Student: What chemical problem does this site on the Bacillales JAB domain-containing protein pose?

Tutor: Aromatic and aliphatic side chains lie among acidic and polar ones, across helices, strands and loops. A binder has to cover the greasy patches without stranding polar groups away from water. The structures and binding changes here all come from computation, and none has been confirmed by measurement.

Student: The target sequence is: MEKMIKYRQLSSNDNEAGGILIGRILIESSDYIIDDITVPMKNDICRRTRFIRSSKEHQEYFNEKWEESEGRCFYLGEWHTHPEDIPYPSFIDFNDWERIVHQGHESNDMFFIIVGIKKIHVWHKRANSKQSTLLS

The starting minibinder is: NKQEEINKKLFERLKELILFLKNLAIERAETSDKEKIKELRKEFEEKSKELSKIVYKLMKSGALTFEPPASIRKILVAFARRVQN

A model of the two together, with the target as the first chain:
């Protein structure tokens, strides 16, 4: 969470930032813990209202975490920033989330974090549902 | 080519490991014998490590992204719930 706050769009010159969420599934409760994230990387496209991550560098980061954890970490979703104080997902965001949850991750829970200037919203989505649920 | 054949063999082994781990989880759910549980836990750890290495190789070759199929995630979580105290 503190890494994401660093990338808030506090001025008109700050571009949208984002990355993937990496974490664990707690064995006893099946709760999720987000332990790590990726941040903007060299080949990412960063615009004022658009962040498009390159898959290569973010995949390589995940591969290292997978090896280090011996397969005990998971891709749990993605995060990005919005320039408004209290963030709300755009139509494009909802469509991207729908695409992401259907990329062969059926029955998986996925989380999407939008970082506004003043508030962070966490959304939950499941592959077999059209609904996105605000958790925060 | 050679990488395609390697990936095919890795996917075949991955499928075998998924089934093996699923059966270990079922076996764990059916016993309360402490010595059997230790045995199942050891076997689960060994096969999970092999699975994680296969997934790593498939990710490095580009044949798989980020994580294993959803069925593997469910099996790993279900078994770990039963063997952890």
């Amino acid at each position: 969470m503190e890494k994401m706050i660093k990338y808030r769009q506090l001025s008109s010159n700050d571009n949208e930032a984002g990355g993937i969420l990496i974490g664990r599934i707690l064995i006893e409760s099946s709760d999720y813990i987000i332990d790590d994230i990726t941040v903007p990387m060299k080949n990412d496209i960063c615009r004022r209202t658009r962040f498009i991550r390159s898959s290569k560098e973010h995949q390589e980061y995940f591969n290292e975490k997978w090896e280090e954890s011996e397969g005990r970490c998971f891709y749990l979703g993605e995060w990005h920033t919005h320039p408004e104080d209290i963030p709300y997902p755009s139509f494009i965001d909802f469509n991207d989330w729908e695409r992401i949850v259907h990329q062969g991750h059926e029955s998986n829970d996925m989380f999407f974090i939008i970082v506004g200037i003043k508030k962070i919203h966490v959304w939950h989505k499941r592959a077999n549902s059209k609904q996105s649920t605000l958790l925060s | 080519n050679k990488q395609e054949e390697i990936n095919k063999k890795l996917f075949e082994r991955l499928k075998e490991l998924i089934l093996f781990l699923k059966n270990l989880a079922i076996e764990r759910a059916e016993t309360s014998d402490k010595e059997k549980i230790k045995e199942l836990r050891k076997e689960f750890e060994e096969k999970s490590k092999e699975l994680s290495k296969i997934v790593y190789k498939l990710m490095k070759s580009g044949a798989l992204t980020f994580e294993p199929p959803a069925s593997i995630r469910k099996i790993l979580v279900a078994f770990a719930r039963r063997v952890q105290n």

What does Y56K do in the binder's second helix?

Tutor: Predicted affinity is far lower. Y56 lies against the target's N63, W66 and E67 and hydrogen-bonds to E67. With lysine, no reliable binding pose emerges. A positive charge might seem to suit this acidic neighbourhood, but it apparently cannot replace the ring's broad surface. We keep the starting design.

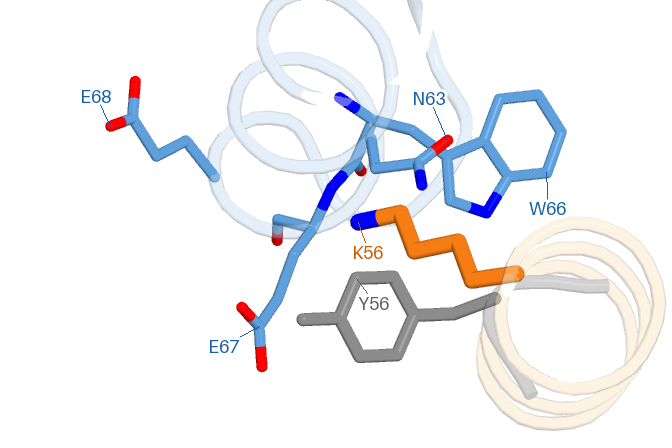
Y56K, laid onto the earlier pose near target N63, W66 and E67, with the old side chain gray, the new one orange and target residues blue. In every panel, a dashed line is a polar contact in that particular model; a bond that most other predictions lack is treated as absent in the text.

Student: What about P68Q, at the start of the third helix?

Tutor: It is predicted to improve binding. The proline touches the target's W66, whereas glutamine has no lasting target contact. Elsewhere, the binder's K74 gains a salt bridge to target E106. Removing a rigid proline may let the helix settle differently, so the benefit is probably indirect. This becomes the working design.

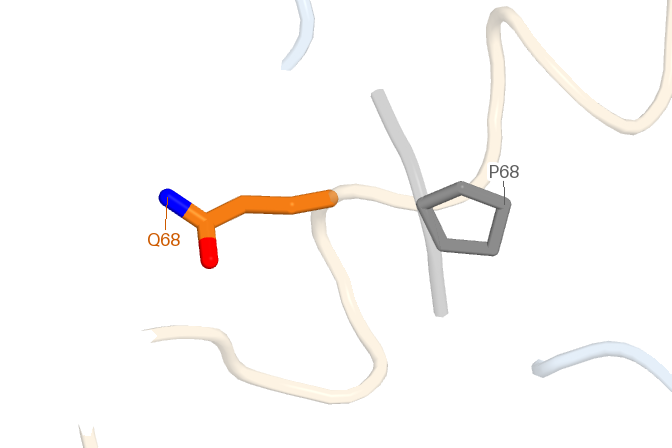
P68Q, with the old binder laid onto the new pose and no target residue close enough to draw.

Student: And Q84Y, near the end of that helix?

Tutor: This design is expected to be a stronger binder. Both residues rest against the target's I27, which may favor the larger nonpolar face of tyrosine. The binder's R81 also gains hydrogen bonds to the backbone of target L26 and S29, while its bond to S30 and the K74 salt bridge disappear. The working design is now P68Q/Q84Y.

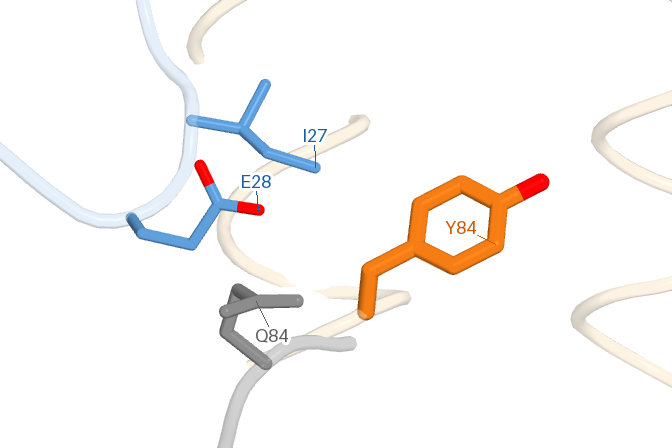
Q84Y beside target I27 and E28.

Student: How does A70S fare, early in the third helix?

Tutor: Predicted affinity is essentially unchanged. Alanine and serine both just graze the target's E106 and N108, and the added hydroxyl finds no hydrogen-bond partner there. We keep alanine.

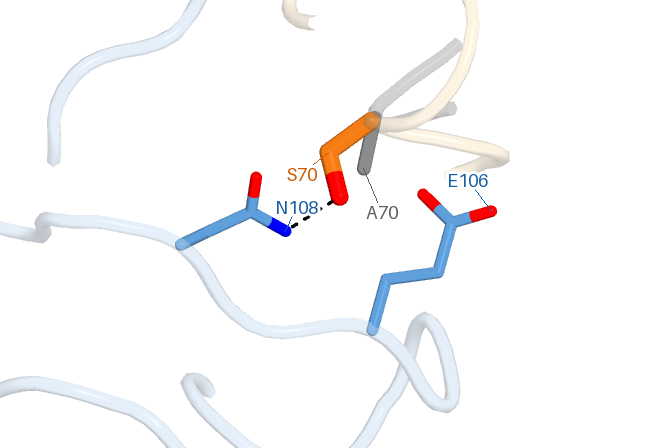
A70S near target E106 and N108.

Student: And A70G at the same position?

Tutor: It is predicted to bind about as tightly. Glycine retains only a faint contact with target N108, and the binder's Y84 leaves target I27. The methyl group seems to contribute little in this pose, and the working design stands.

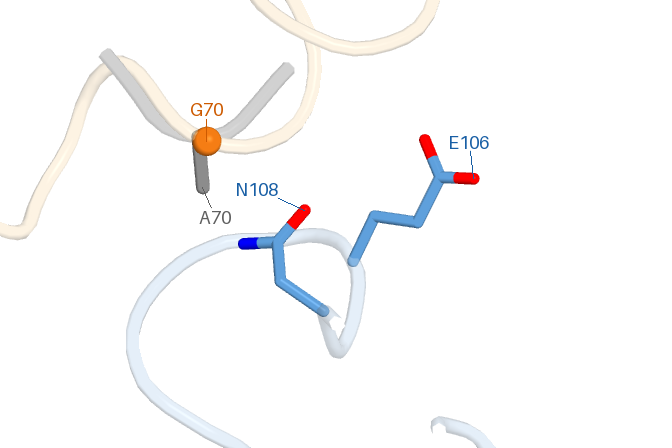
A70G near target E106 and N108.

Student: What happens with F66E, in the loop between the second and third helices?

Tutor: It is predicted to impair binding severely. The binder's F66 nestles among the target's I20, R53, H58, Q59, F62 and Y75, and its backbone hydrogen-bonds to Q59. Glutamate leaves no dependable pose. Even with R53 nearby, burying a carboxylate in place of a ring is probably too costly. F66 stays.

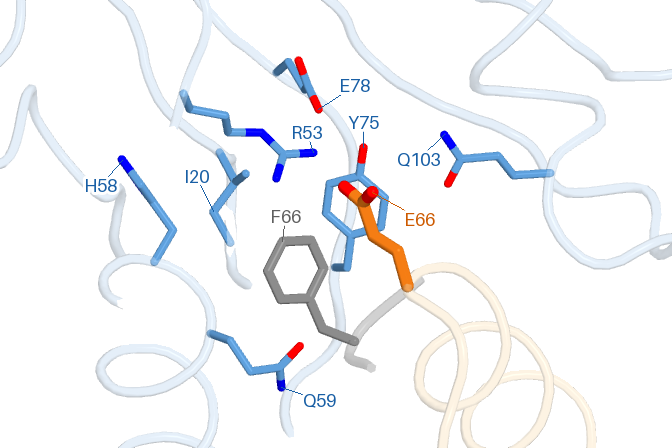
F66E, laid onto the earlier pose among target I20, R53, H58, Q59 and Y75.

Student: What does M59A do in the second helix?

Tutor: The design is expected to be a much weaker binder. Methionine stretches across the target's F62, N63 and W66, and with alanine the complex cannot be placed with confidence. A long, flexible side chain can mould itself to aromatic rings, while a methyl group probably falls short of them. We keep M59.

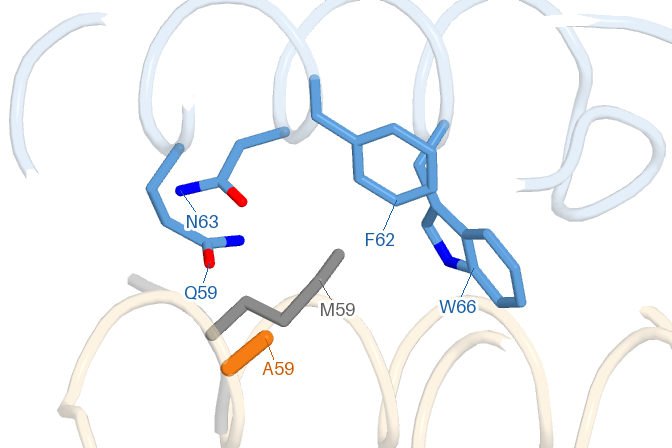
M59A, laid onto the earlier pose near target Q59, F62, N63 and W66.

Student: And S71H, in the third helix?

Tutor: Little change in binding is predicted. Serine and histidine both lean on the target's E106. The ring appears to have room but adds no new interaction, so serine remains.

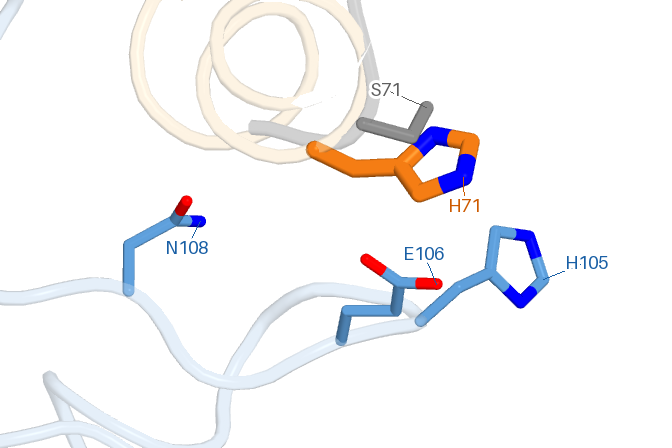
S71H near target H105, E106 and N108.

Student: What about T65S, in the loop?

Tutor: Predicted affinity stays about level. Either residue only brushes the target's Q59, so threonine's extra methyl seems to matter little. The mutation is not carried forward.

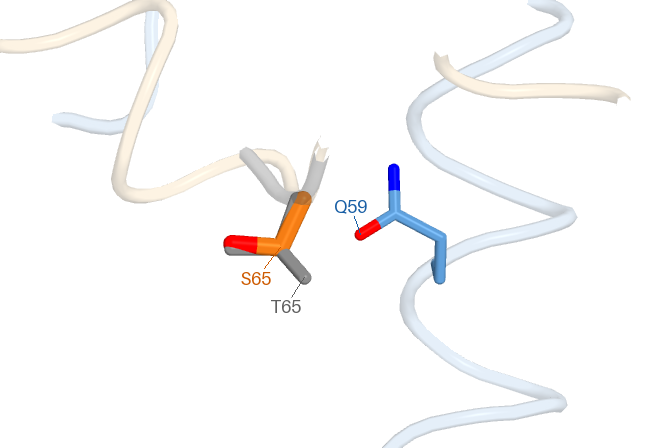
T65S beside target Q59.

Student: And its neighbour, L64H?

Tutor: That design is predicted to bind far more weakly. Leucine and histidine alike make only glancing contact with target Q59, so the local contacts don't explain it. Elsewhere, the binder's E67 comes close to the like-charged target E78, and Y84 loses target I27. Leucine may help shape the loop from within the binder, and we keep it.

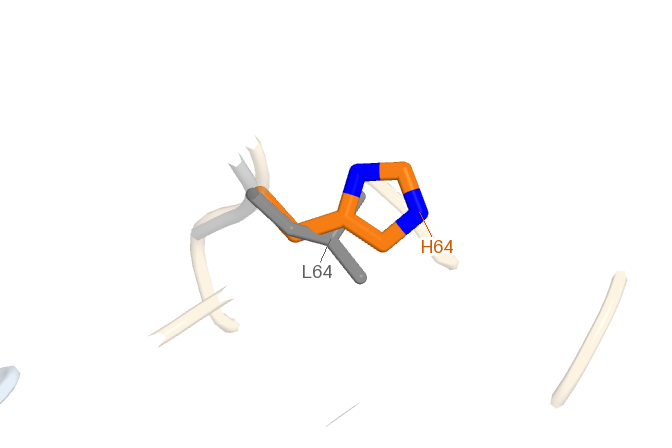
L64H, with no target residue close enough to draw.

Student: What does V55G do in the second helix?

Tutor: It is predicted to impair binding. Valine sits against the target's W66, which glycine scarcely reaches. The binder's M59 also loses target N63, although R73 gains a hydrogen bond to target N108. Less cover for the tryptophan and a more flexible helix could both contribute. V55 stays.

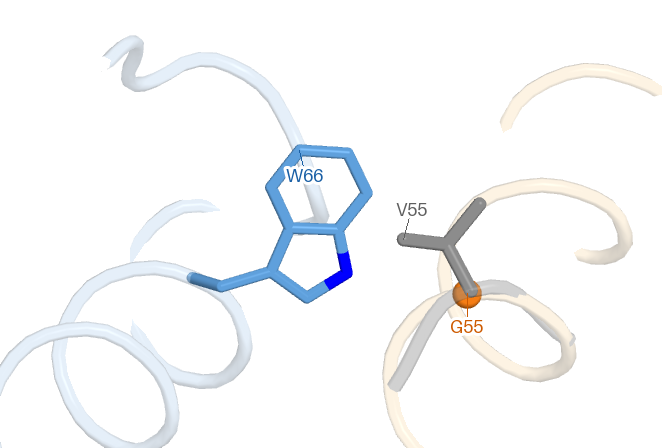
V55G beside target W66.

Student: What if Y56K is made in the P68Q/Q84Y working design?

Tutor: Predicted affinity is lower, though the drop is smaller than before. Here tyrosine contacts the target's N63, W66 and E67 and hydrogen-bonds to E64 and E67. Lysine forms a salt bridge with E67 but gives up the rest. An exposed ion pair seems a poor trade for the ring's coverage, so we keep Y56.

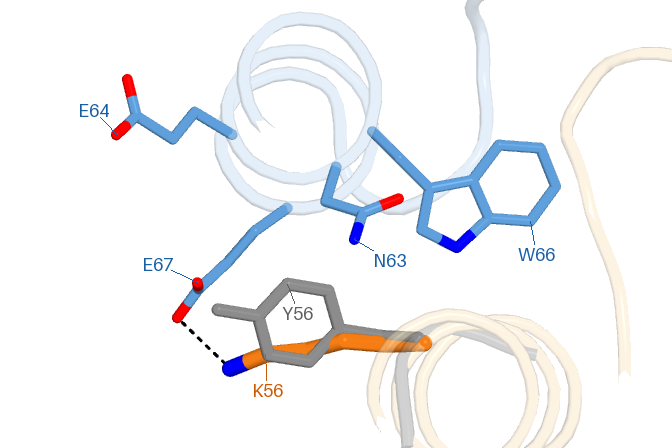
Y56K near target N63, E64, W66 and E67.

Student: How about R73F, in the third helix?

Tutor: This design is predicted to bind more tightly. Arginine lies along the target's I25 and F74 and hydrogen-bonds to the backbone of Y75 and D109. Phenylalanine gives up those bonds and sits against target W66 and F74, plausibly a better match for an aromatic patch. The binder's S71 gains contacts with target H105 and N108, including a hydrogen bond to the H105 backbone, while Y84 leaves target I27. The working design becomes P68Q/R73F/Q84Y.

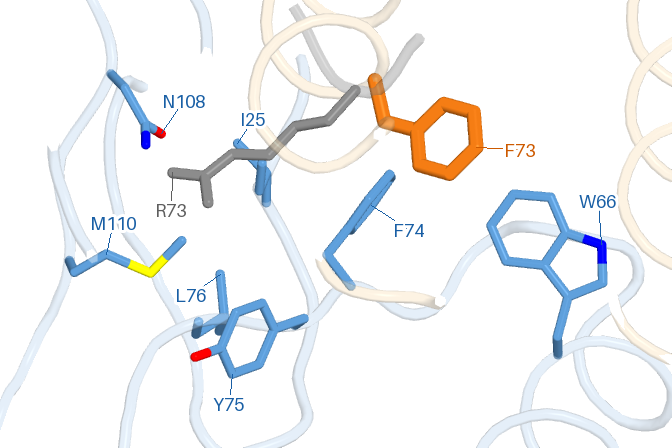
R73F among target I25, W66, F74, Y75 and N108.

Student: What happens with P69G, near the start of that helix?

Tutor: Predicted affinity is much lower. P69 has no persistent contact with the target, yet glycine leaves the complex without a trustworthy pose, so lost contacts cannot account for it. Proline restricts the backbone and glycine loosens it, which may unsettle the junction of loop and helix. P69 stays.

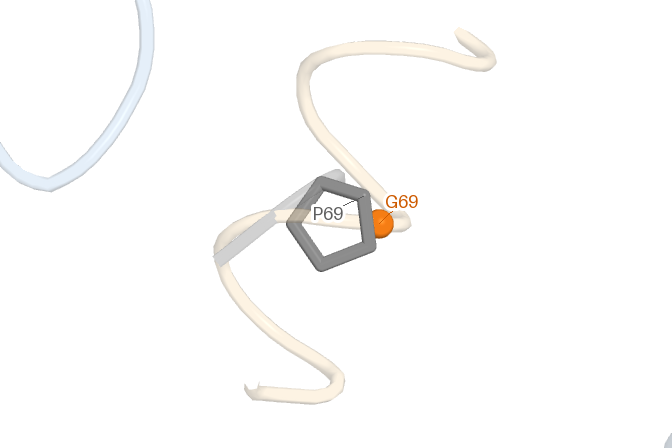
P69G, with no target residue close enough to draw.

Student: And S52H, in the second helix?

Tutor: It is expected to be about as strong a binder. Both residues touch the target's W66 and hydrogen-bond to it through their backbone. Histidine also reaches target E70 and G71 and bonds to the E70 backbone, but the binder's R81 loses its bond to target L26. Extra contacts need not bring a net gain, and we keep serine.

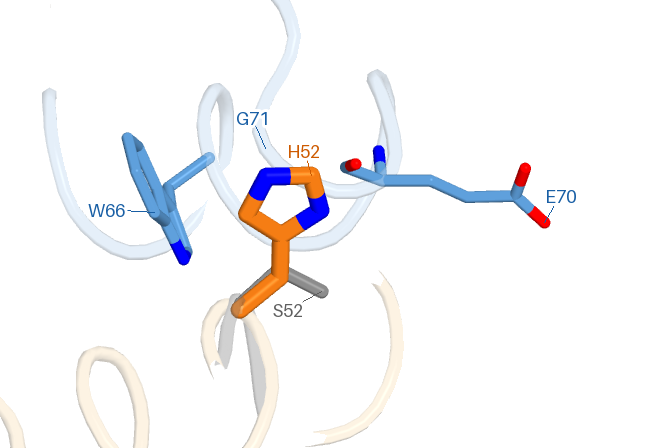
S52H near target W66, E70 and G71.

Student: What does A70S do now that the binder carries F73?

Tutor: This time it is predicted to impair binding. Alanine now rests on the target's Y75, whereas serine only skims G104, N108 and M110. The binder's S71 and I75 lose target N108 and H105 respectively, and its E67 approaches target E78. A hydroxyl that seemed harmless when this position hardly met the target may be unwelcome against a ring. A70 stays.

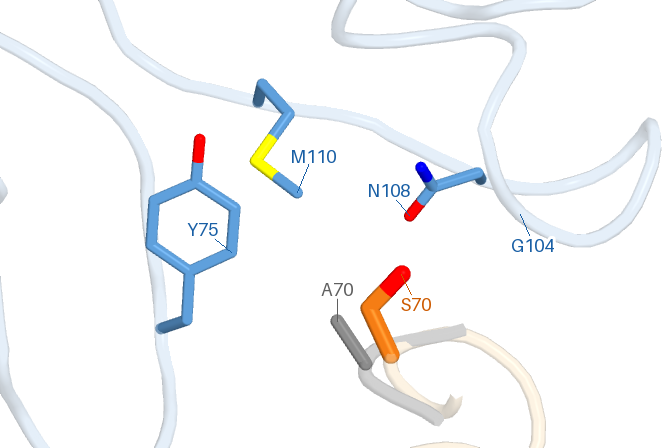
A70S near target Y75, G104, N108 and M110.

Student: And R81L, further along the third helix?

Tutor: The design is predicted to bind much more weakly. Arginine lies against the target's I27 and hydrogen-bonds to the backbone of L26, I27 and S29. Leucine keeps the I27 contact but has no side-chain donors, which probably releases this target loop. The binder's K74 shifts from target I25 to N108, while S71 and I75 again lose their contacts with N108 and H105. We keep R81.

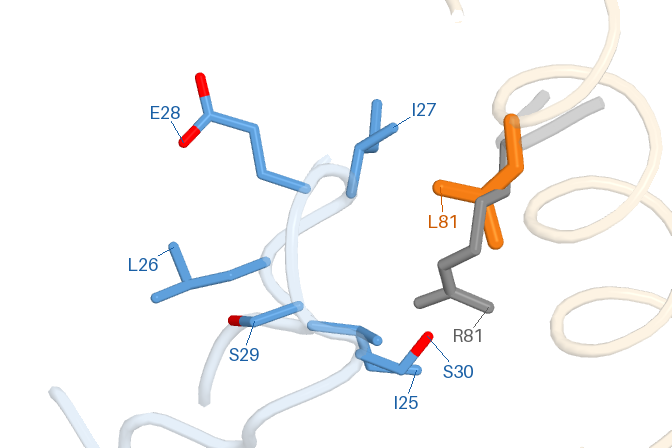
R81L beside target L26, I27, S29 and S30.

Student: Which design is best overall?

Tutor: P68Q/R73F/Q84Y. It is expected to be a far stronger binder than the starting design, and its interface is modelled with confidence.

Its sequence is: NKQEEINKKLFERLKELILFLKNLAIERAETSDKEKIKELRKEFEEKSKELSKIVYKLMKSGALTFEQPASIFKILVAFARRVYN

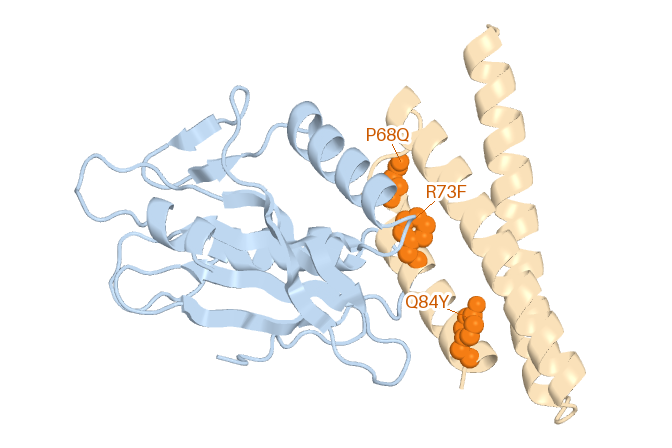
The final complex, with the target pale blue, the binder pale orange and the side chains that differ from the start as orange spheres.

Student: So what does this target want from a binder?

Tutor: The predictions favor nonpolar cover for its aromatic residues. The binder's V55, Y56, M59 and F73 surround target W66, with M59 also reaching F62 and F73 reaching F74. The binder's F66 supplies a ring for the hollow lined by target I20, F62 and Y75, and A70 sets a methyl group against Y75.

Polar groups are favored where they have definite partners, above all the binder's R81 at the backbone of the target loop around I27. In the final model, binder E67 and K74 also form salt bridges with target R53 and D109, though neither position is tested by mutation.

Residues with little direct contact matter too. The predictions favor the binder's L64 and P69, glutamine over proline at 68, and tyrosine at 84, even though its I27 contact does not persist. Binder positions 52, 65 and 71 tolerate the mutations tried. What the predictions argue against is charge in place of the rings at 56 and 66, shrinking 55 or 59, glycine at 69, serine at 70 alongside F73, and losing the hydrogen-bond donors at 81.